Designing a minibinder for a Ferrimonas MarR-family regulator

The binder covers a patch of two helices and a loop, where nonpolar side chains lie among glutamines and an aspartate. This surface belongs to our target, a MarR-family DNA-binding transcriptional regulator from Ferrimonas.

Target sequence: MTASKPLVELQQFLPYRMASTASHISQGLAQVYGQAPFSLALAEWRILAQLARSGEANAKVIAQLTDMDKTKVSRGVKTLEAKGLLHKRQDSQDNRATNLSLNQQGWQLYRDLAPLALAWESSLLSALTDAERQALFQILDKLDRQLERPVLID

Starting binder: GLLEEGERVLEEAKKVDSMSKKEFKKFSKKIEKVMKALYKEYRKTGSEKLLQMFKRVFNAYVESNRRRQ

Backbone model:
């Protein structure tokens, strides 16, 4: 009675495997920024890291650059501000836009945290040779470019 | 002091695989307290020795949690 159907072997199916590994990587990194003494949520970490890179940005730009919902950015900004980590400046050309940057305490926290996050990544990648590490990022680049091409379905 | 407490929890961390669930819970609270104290004093003083001990203790705590998952 049961018809034979093709099965997607999820462990050998790239979309599942990539999502699963990325989830485990994200959970591992969260142990770095999320526990004491830093105690940041994911959104707070991303906002902090983006402001360190950009110097100054408004919430709209932060949402675009971090690929986060504006509501999550707004809440993360409020929390970081309450923690005393942000400086706010009214935009001179758009009085409804508030420009955000890290204050001295925010920069100090990022300078302490960023090396720990990089050390965590280095420990993860220590299972790979230097050639494998380079190949990994090249492979990801190739996949990203392939996804930008039109799909030809017959 | 704090540096000696740091060294002590680092030694305990080497033994996390053999800890009971109760022992690991106690260790986790202890290392977290030491870690917080190291960071607080580092931020207050700028001491490079405290920073380096904090990094070592922090990494040990992250690794201990990974091993005990």
């Amino acid at each position: 009675m049961t018809a034979s159907k093709p099965l997607v072997e999820l462990q050998q199916f790239l979309p599942y495997r990539m999502a699963s590994t990325a989830s485990h990587i994200s959970q591992g990194l969260a142990q770095v920024y999320g526990q004491a003494p830093f105690s940041l949520a994911l959104a707070e970490w991303r906002i902090l890291a983006q402001l360190a890179r950009s110097g100054e940005a408004n919430a709209k730009v932060i949402a675009q650059l971090t690929d986060m919902d504006k509501t999550k950015v707004s809440r993360g900004v409020k929390t970081l501000e309450a923690k005393g980590l942000l400086h706010k400046r009214q935009d001179s050309q758009d009085n409804r836009a508030t420009n955000l940057s890290l204050n001295q305490q925010g920069w100090q926290l990022y300078r302490d945290l960023a090396p720990l996050a990089l050390a965590w990544e280095s420990s993860l990648l220590s299972a790979l040779t230097d050639a494998e590490r380079q190949a990994l990022f090249q492979i990801l680049d190739k996949l990203d470019r392939q996804l930008e091409r039109p799909v030809l379905i017959d | 002091g704090l540096l000696e407490e740091g060294e002590r929890v680092l030694e305990e961390a080497k033994k996390v695989d053999s800890m009971s669930k109760k022992e690991f819970k106690k260790f986790s609270k202890k290392i977290e307290k030491v870690m917080k104290a190291l960071y607080k004093e580092y931020r207050k003083t700028g001491s490079e020795k405290l920073l380096q001990m904090f990094k070592r203790v922090f990494n040990a705590y992250v690794e201990s949690n990974r091993r005990r998952q």

The 69-residue binder meets the patch with its second and third helices. Every structure and outcome here is computed, with nothing measured in a laboratory. Residues belong to the binder unless marked as the target's.

1. R43, on helix 2, hydrogen-bonds to target Q105 and rests against target Q108. True or false: R43A would boost predicted affinity? Result: False; it goes down. The candidate cannot be placed confidently on the target, suggesting that arginine's long polar side chain helps anchor it.

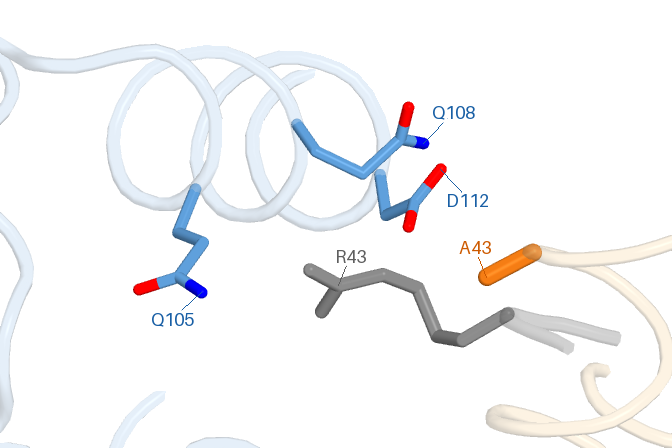
R43A near target Q105, Q108 and D112, with the old side chain gray, the new one orange and target residues blue. These views use one predicted model apiece and draw its polar contacts as dashes; the discussion ignores those that don't recur across predictions.

2. N59, on helix 3, only grazes target L116. With N59L, is the binder predicted to become less sticky? Result: No, stickier, and this becomes the best design so far. Leucine settles against target L116, probably a better partner for that nonpolar side chain than an amide.

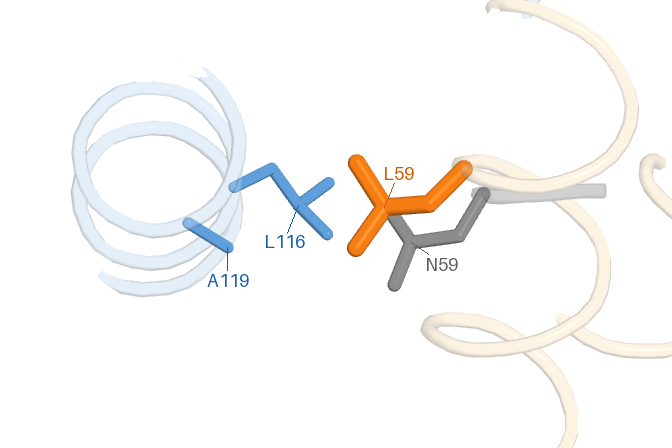
N59L near target L116 and A119.

3. Y39, on helix 2, contacts target P37, F38 and D112, hydrogen-bonding to the last; K55, on helix 3, leans on target L116. Is Y39K + K55Y tolerated without loss of predicted affinity? Result: No, much is lost. No reliable binding arrangement emerges. Losing the ring at 39 may be responsible, but this candidate cannot separate the mutations.

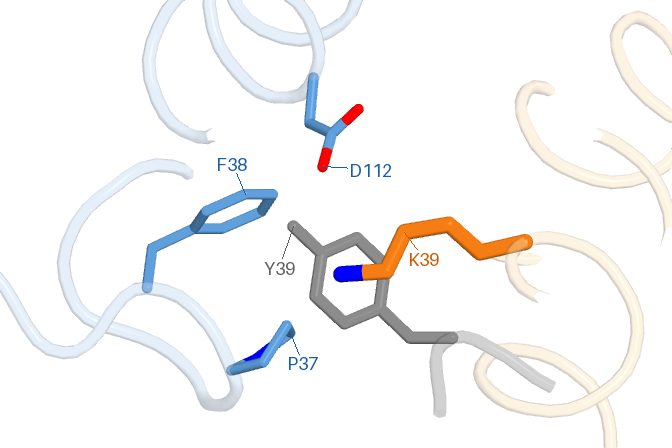
Y39K near target P37, F38 and D112.

4. Y61, on helix 3, lies against target Q35. Should we prioritize Y61Q? Result: Yes; predicted binding rises, and we keep it. Glutamine only brushes target Q35, while M35 gains contact with target A36 and P37, and K36 eases off target A36. Perhaps removing the ring lets helix 2 sit better against the loop.

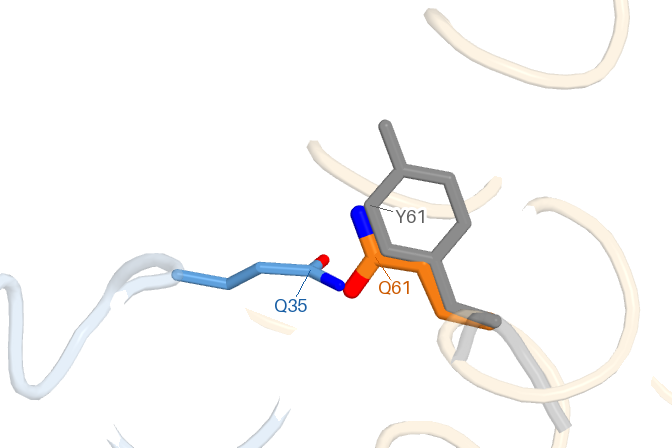
Y61Q near target Q35.

5. L59 contacts target L116, and N65, farther along helix 3, skims target Q35. True or false: L59A + N65Y would raise computed affinity? Result: False; it falls sharply. Alanine makes no lasting contact, and tyrosine merely grazes target Q31 and Q35. K55 also leaves target L116, and Y42 loses its hydrogen bond to target Q108. Uncovering the target leucine plausibly contributes.

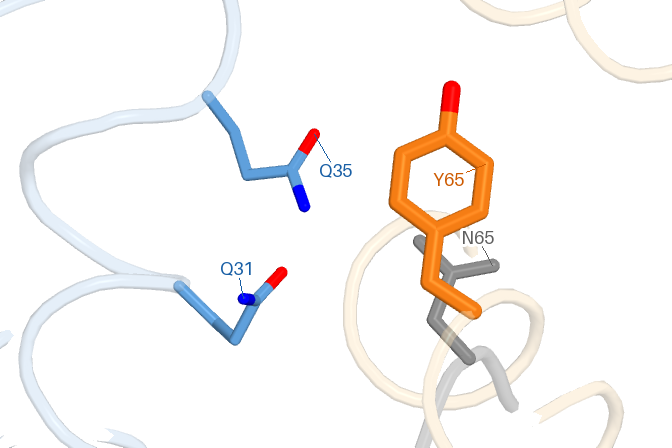
N65Y near target Q31 and Q35.

6. R43 reaches target Q105 and Q108, while V62, on helix 3, meets target Q31. Does R43M + V62S make the modelled binder less sticky? Result: Yes, far less. Its placement becomes uncertain, as with R43A. Neither replacement at 43 has arginine's hydrogen-bond donors, which may matter, though losing valine could also hurt.

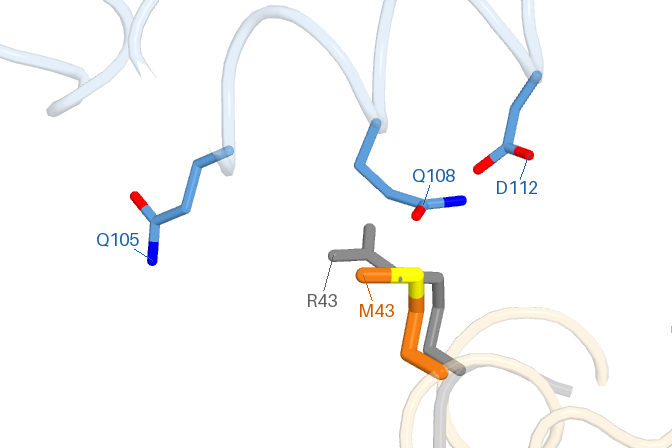
R43M near target Q105, Q108 and D112.

7. F58, on helix 3, nestles among target V32, P37, F38 and L116; Q61 brushes target Q35. Does predicted affinity survive F58V + Q61N intact? Result: No, it drops. Valine reaches only target L116, and M35 leaves the target loop. New hydrogen bonds, from N61 to target Q35 and N65 to target Q31, apparently cannot repay the lost packing.

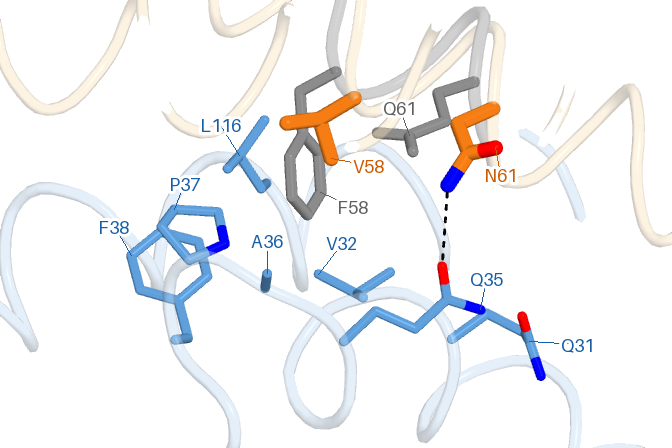
F58V + Q61N near target V32, Q35, P37, F38 and L116.

8. On helix 2, M35 rests on target A36 and P37, while K36 scarcely reaches target A36. Does M35K + K36L deserve priority? Result: Yes; predicted binding rises greatly, and both mutations carry forward. K35 hydrogen-bonds to the backbone of target A36, and L36 covers target A36 and P37. Swapping the polar and nonpolar roles seems to suit the loop, though neither mutation earns separate credit.

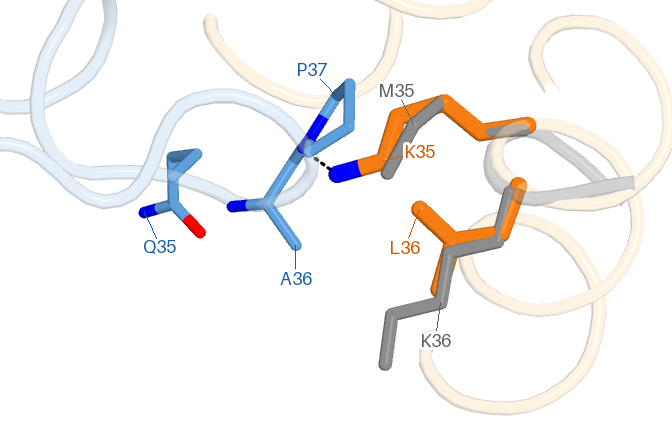
M35K + K36L near target Q35, A36 and P37.

9. K55 lies against target L116. True or false: K55D would boost predicted affinity? Result: False; it stays about level, and lysine remains. Aspartate still contacts target L116, although F58 loses target P37. The sign of the charge here seems to matter little.

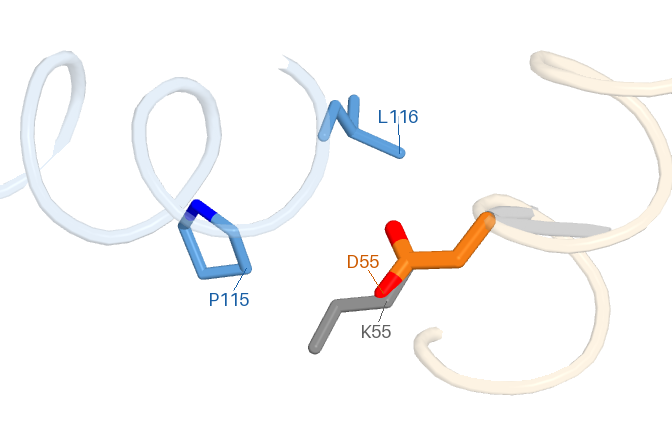
K55D near target P115 and L116.

10. E32, on helix 2, grazes target A36, and K55 meets target L116. With E32K + K55Y, should we expect a less sticky binder? Result: No, about equally sticky in prediction, and neither mutation is kept. K32 has no stable partner. Y55 covers target P115 and L116 and hydrogen-bonds to the backbone of target D112. Contacts lost by R43, F54 and F58 may offset the gains.

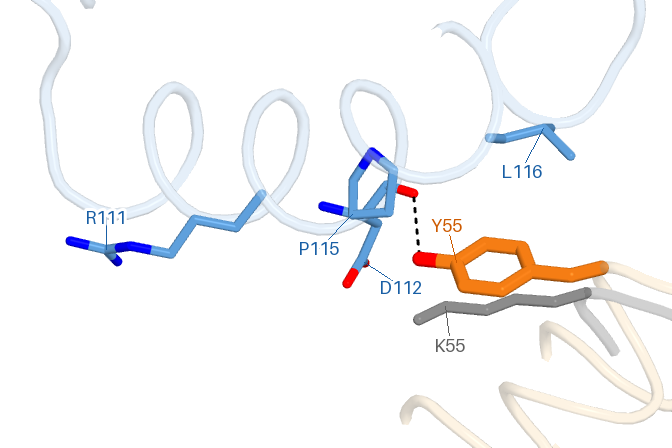
K55Y near target D112, P115 and L116.

11. K35 bonds to the backbone of target A36, and F58 sits among target V32, Q35, P37, F38 and L116. Is K35F + F58R tolerated? Result: No, predicted affinity falls. F35 takes over target P37 and F38 as F54 loses them. R58 hydrogen-bonds to the target backbone at V32 and A36, but lodging a charge between target V32 and L116 may be costly.

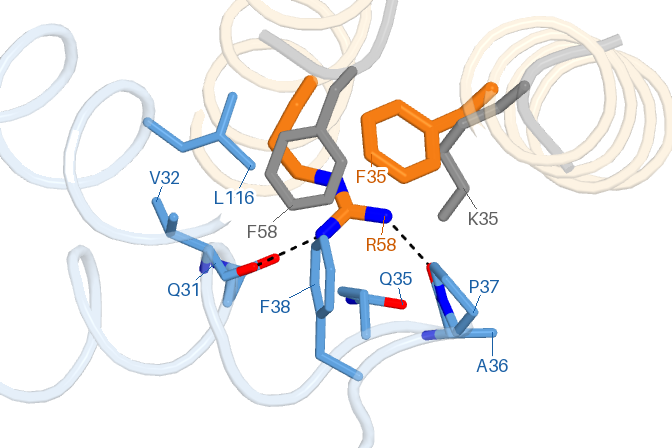
K35F + F58R near target V32, A36, P37, F38 and L116.

12. L50, on helix 3, makes no consistent contact with the target. Should we prioritize L50A? Result: No particular reason; predicted binding is about unchanged, so leucine stays. Alanine does not engage the target either, presumably because this position lies outside the interface.

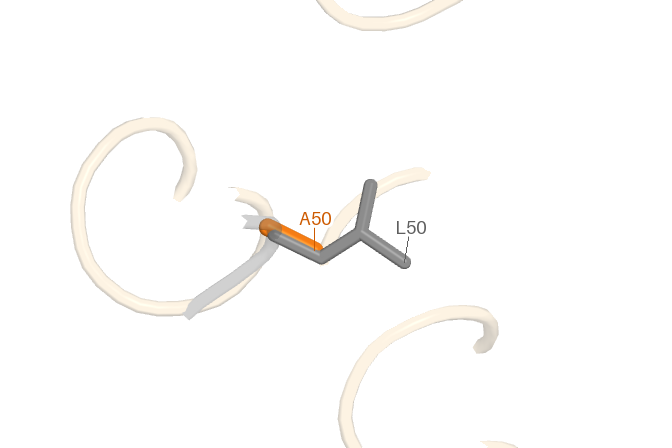
L50A, with no target residue close enough to draw.

13. L59 rests on target L116. True or false: L59W would improve modelled affinity? Result: False; it goes down. Tryptophan spans target V32, L116 and W120, but F54 loses target L116, F58 loses target P37, and V62 loses target Q31. The large ring probably gains its contacts by displacing its neighbors.

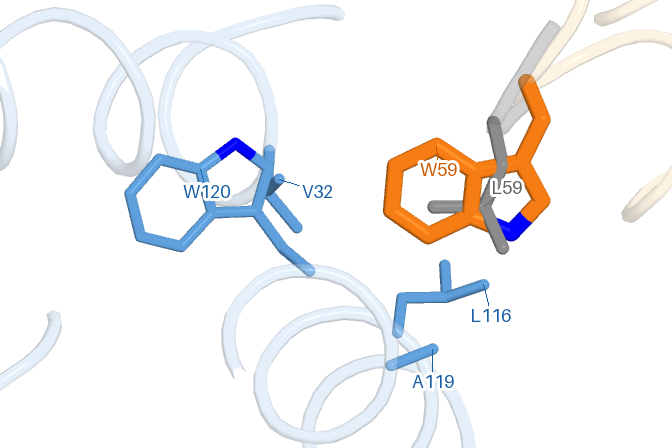
L59W near target V32, L116, A119 and W120.

14. L36 covers target A36 and P37. Does L36F make the binder less sticky in prediction? Result: Yes, much less. Phenylalanine touches the same residues, while R43 slips off target Q108. These contacts hardly explain so large a drop; the rigid ring may fit poorly.

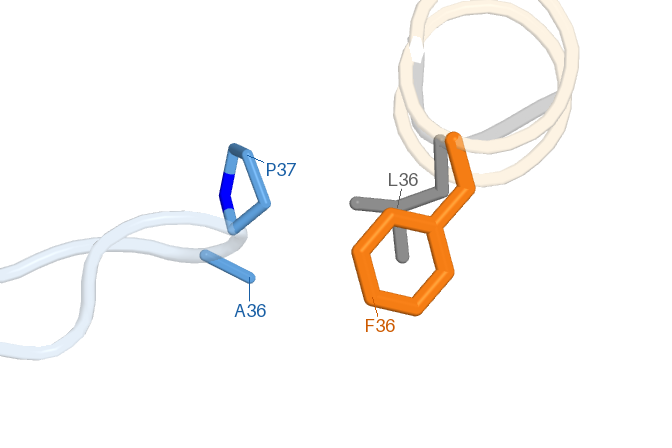
L36F near target A36 and P37.

15. L36 sits on target A36 and P37, and K55 on target L116. Is L36M + K55W tolerated? Result: Yes, and predicted affinity even improves, making this the best design so far. Methionine keeps both loop contacts. Tryptophan covers target P115 and L116 and hydrogen-bonds to the backbone of target D112, while R43 bonds to target Q105 and L59 reaches target A119. Broader coverage may help, but Y55 made similar contacts without net gain, so methionine may share the credit.

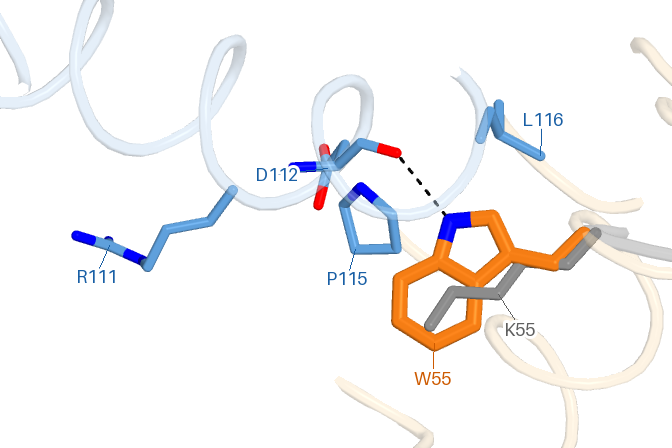
K55W near target D112, P115 and L116.

16. Y39 lies against target P37 and D112, hydrogen-bonding to the latter. Should Y39R be among the binders we make first? Result: No; predicted binding falls steeply. Arginine keeps target P37 and forms a salt bridge with target D112, yet M36, Y42 and R43 each lose an interaction. As Y39K also hinted, a positive charge seems a poor substitute for this ring.

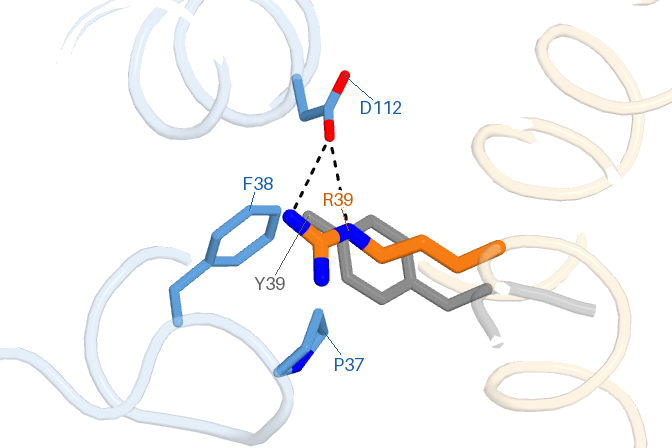
Y39R near target P37, F38 and D112.

17. E32 skims target A36, while Y42, on helix 2, hydrogen-bonds to target Q108 and D112. True or false: E32R + Y42F would boost predicted affinity? Result: False; it declines. R32 finds no steady partner, and F42 touches target D112 without either bond. The missing hydroxyl is the likelier cause, though untested alone, and new bonds from K35 and Q61 to target Q35 apparently fail to compensate.

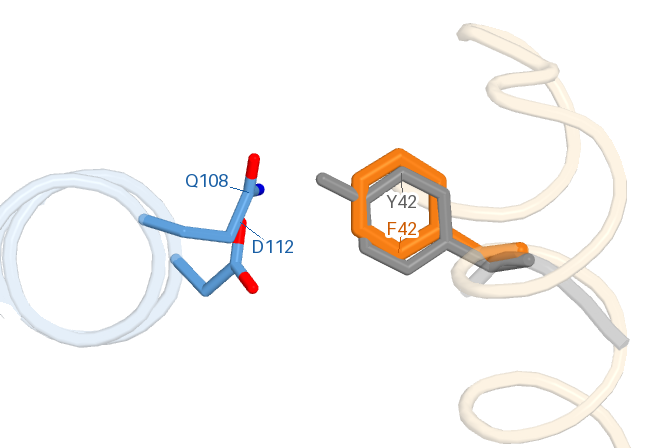
Y42F near target Q108 and D112.

Candidate 15 is the best overall. It carries M35K + K36M + K55W + N59L + Y61Q relative to the start and is predicted to bind far better, with a confidently modelled interface.

Final binder: GLLEEGERVLEEAKKVDSMSKKEFKKFSKKIEKVKMALYKEYRKTGSEKLLQMFWRVFLAQVESNRRRQ

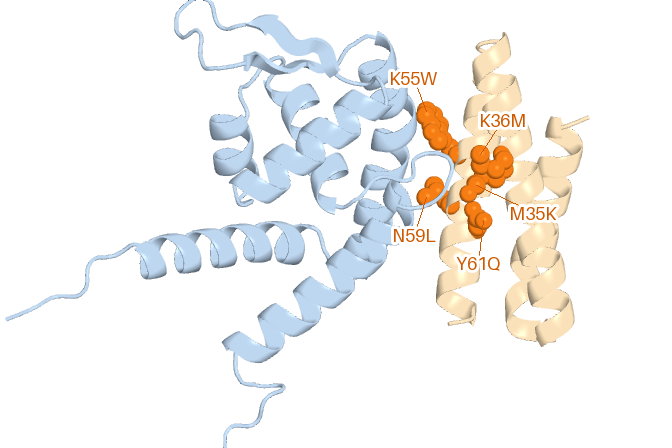
The final complex, with the target pale blue, the binder pale orange and side chains that differ from the start as orange spheres.

So what does this target want? On helix 3, the predictions favor nonpolar cover: F54 and F58 against target P37 and F38, with W55, F58 and L59 around target L116. V62 meets target Q31, and glutamine is preferred to tyrosine at 61. On helix 2, they favor K35 bonding to the target loop's backbone, methionine or leucine at 36, tyrosines at 39 and 42 bonding to target D112, and R43 reaching target Q105 and Q108.

They disfavor phenylalanine at 36, tryptophan at 59 and positive charge at 39, along with candidates that give up R43, the ring of F58 or the hydroxyl of Y42. An added contact appears to pay only when the surrounding fit survives.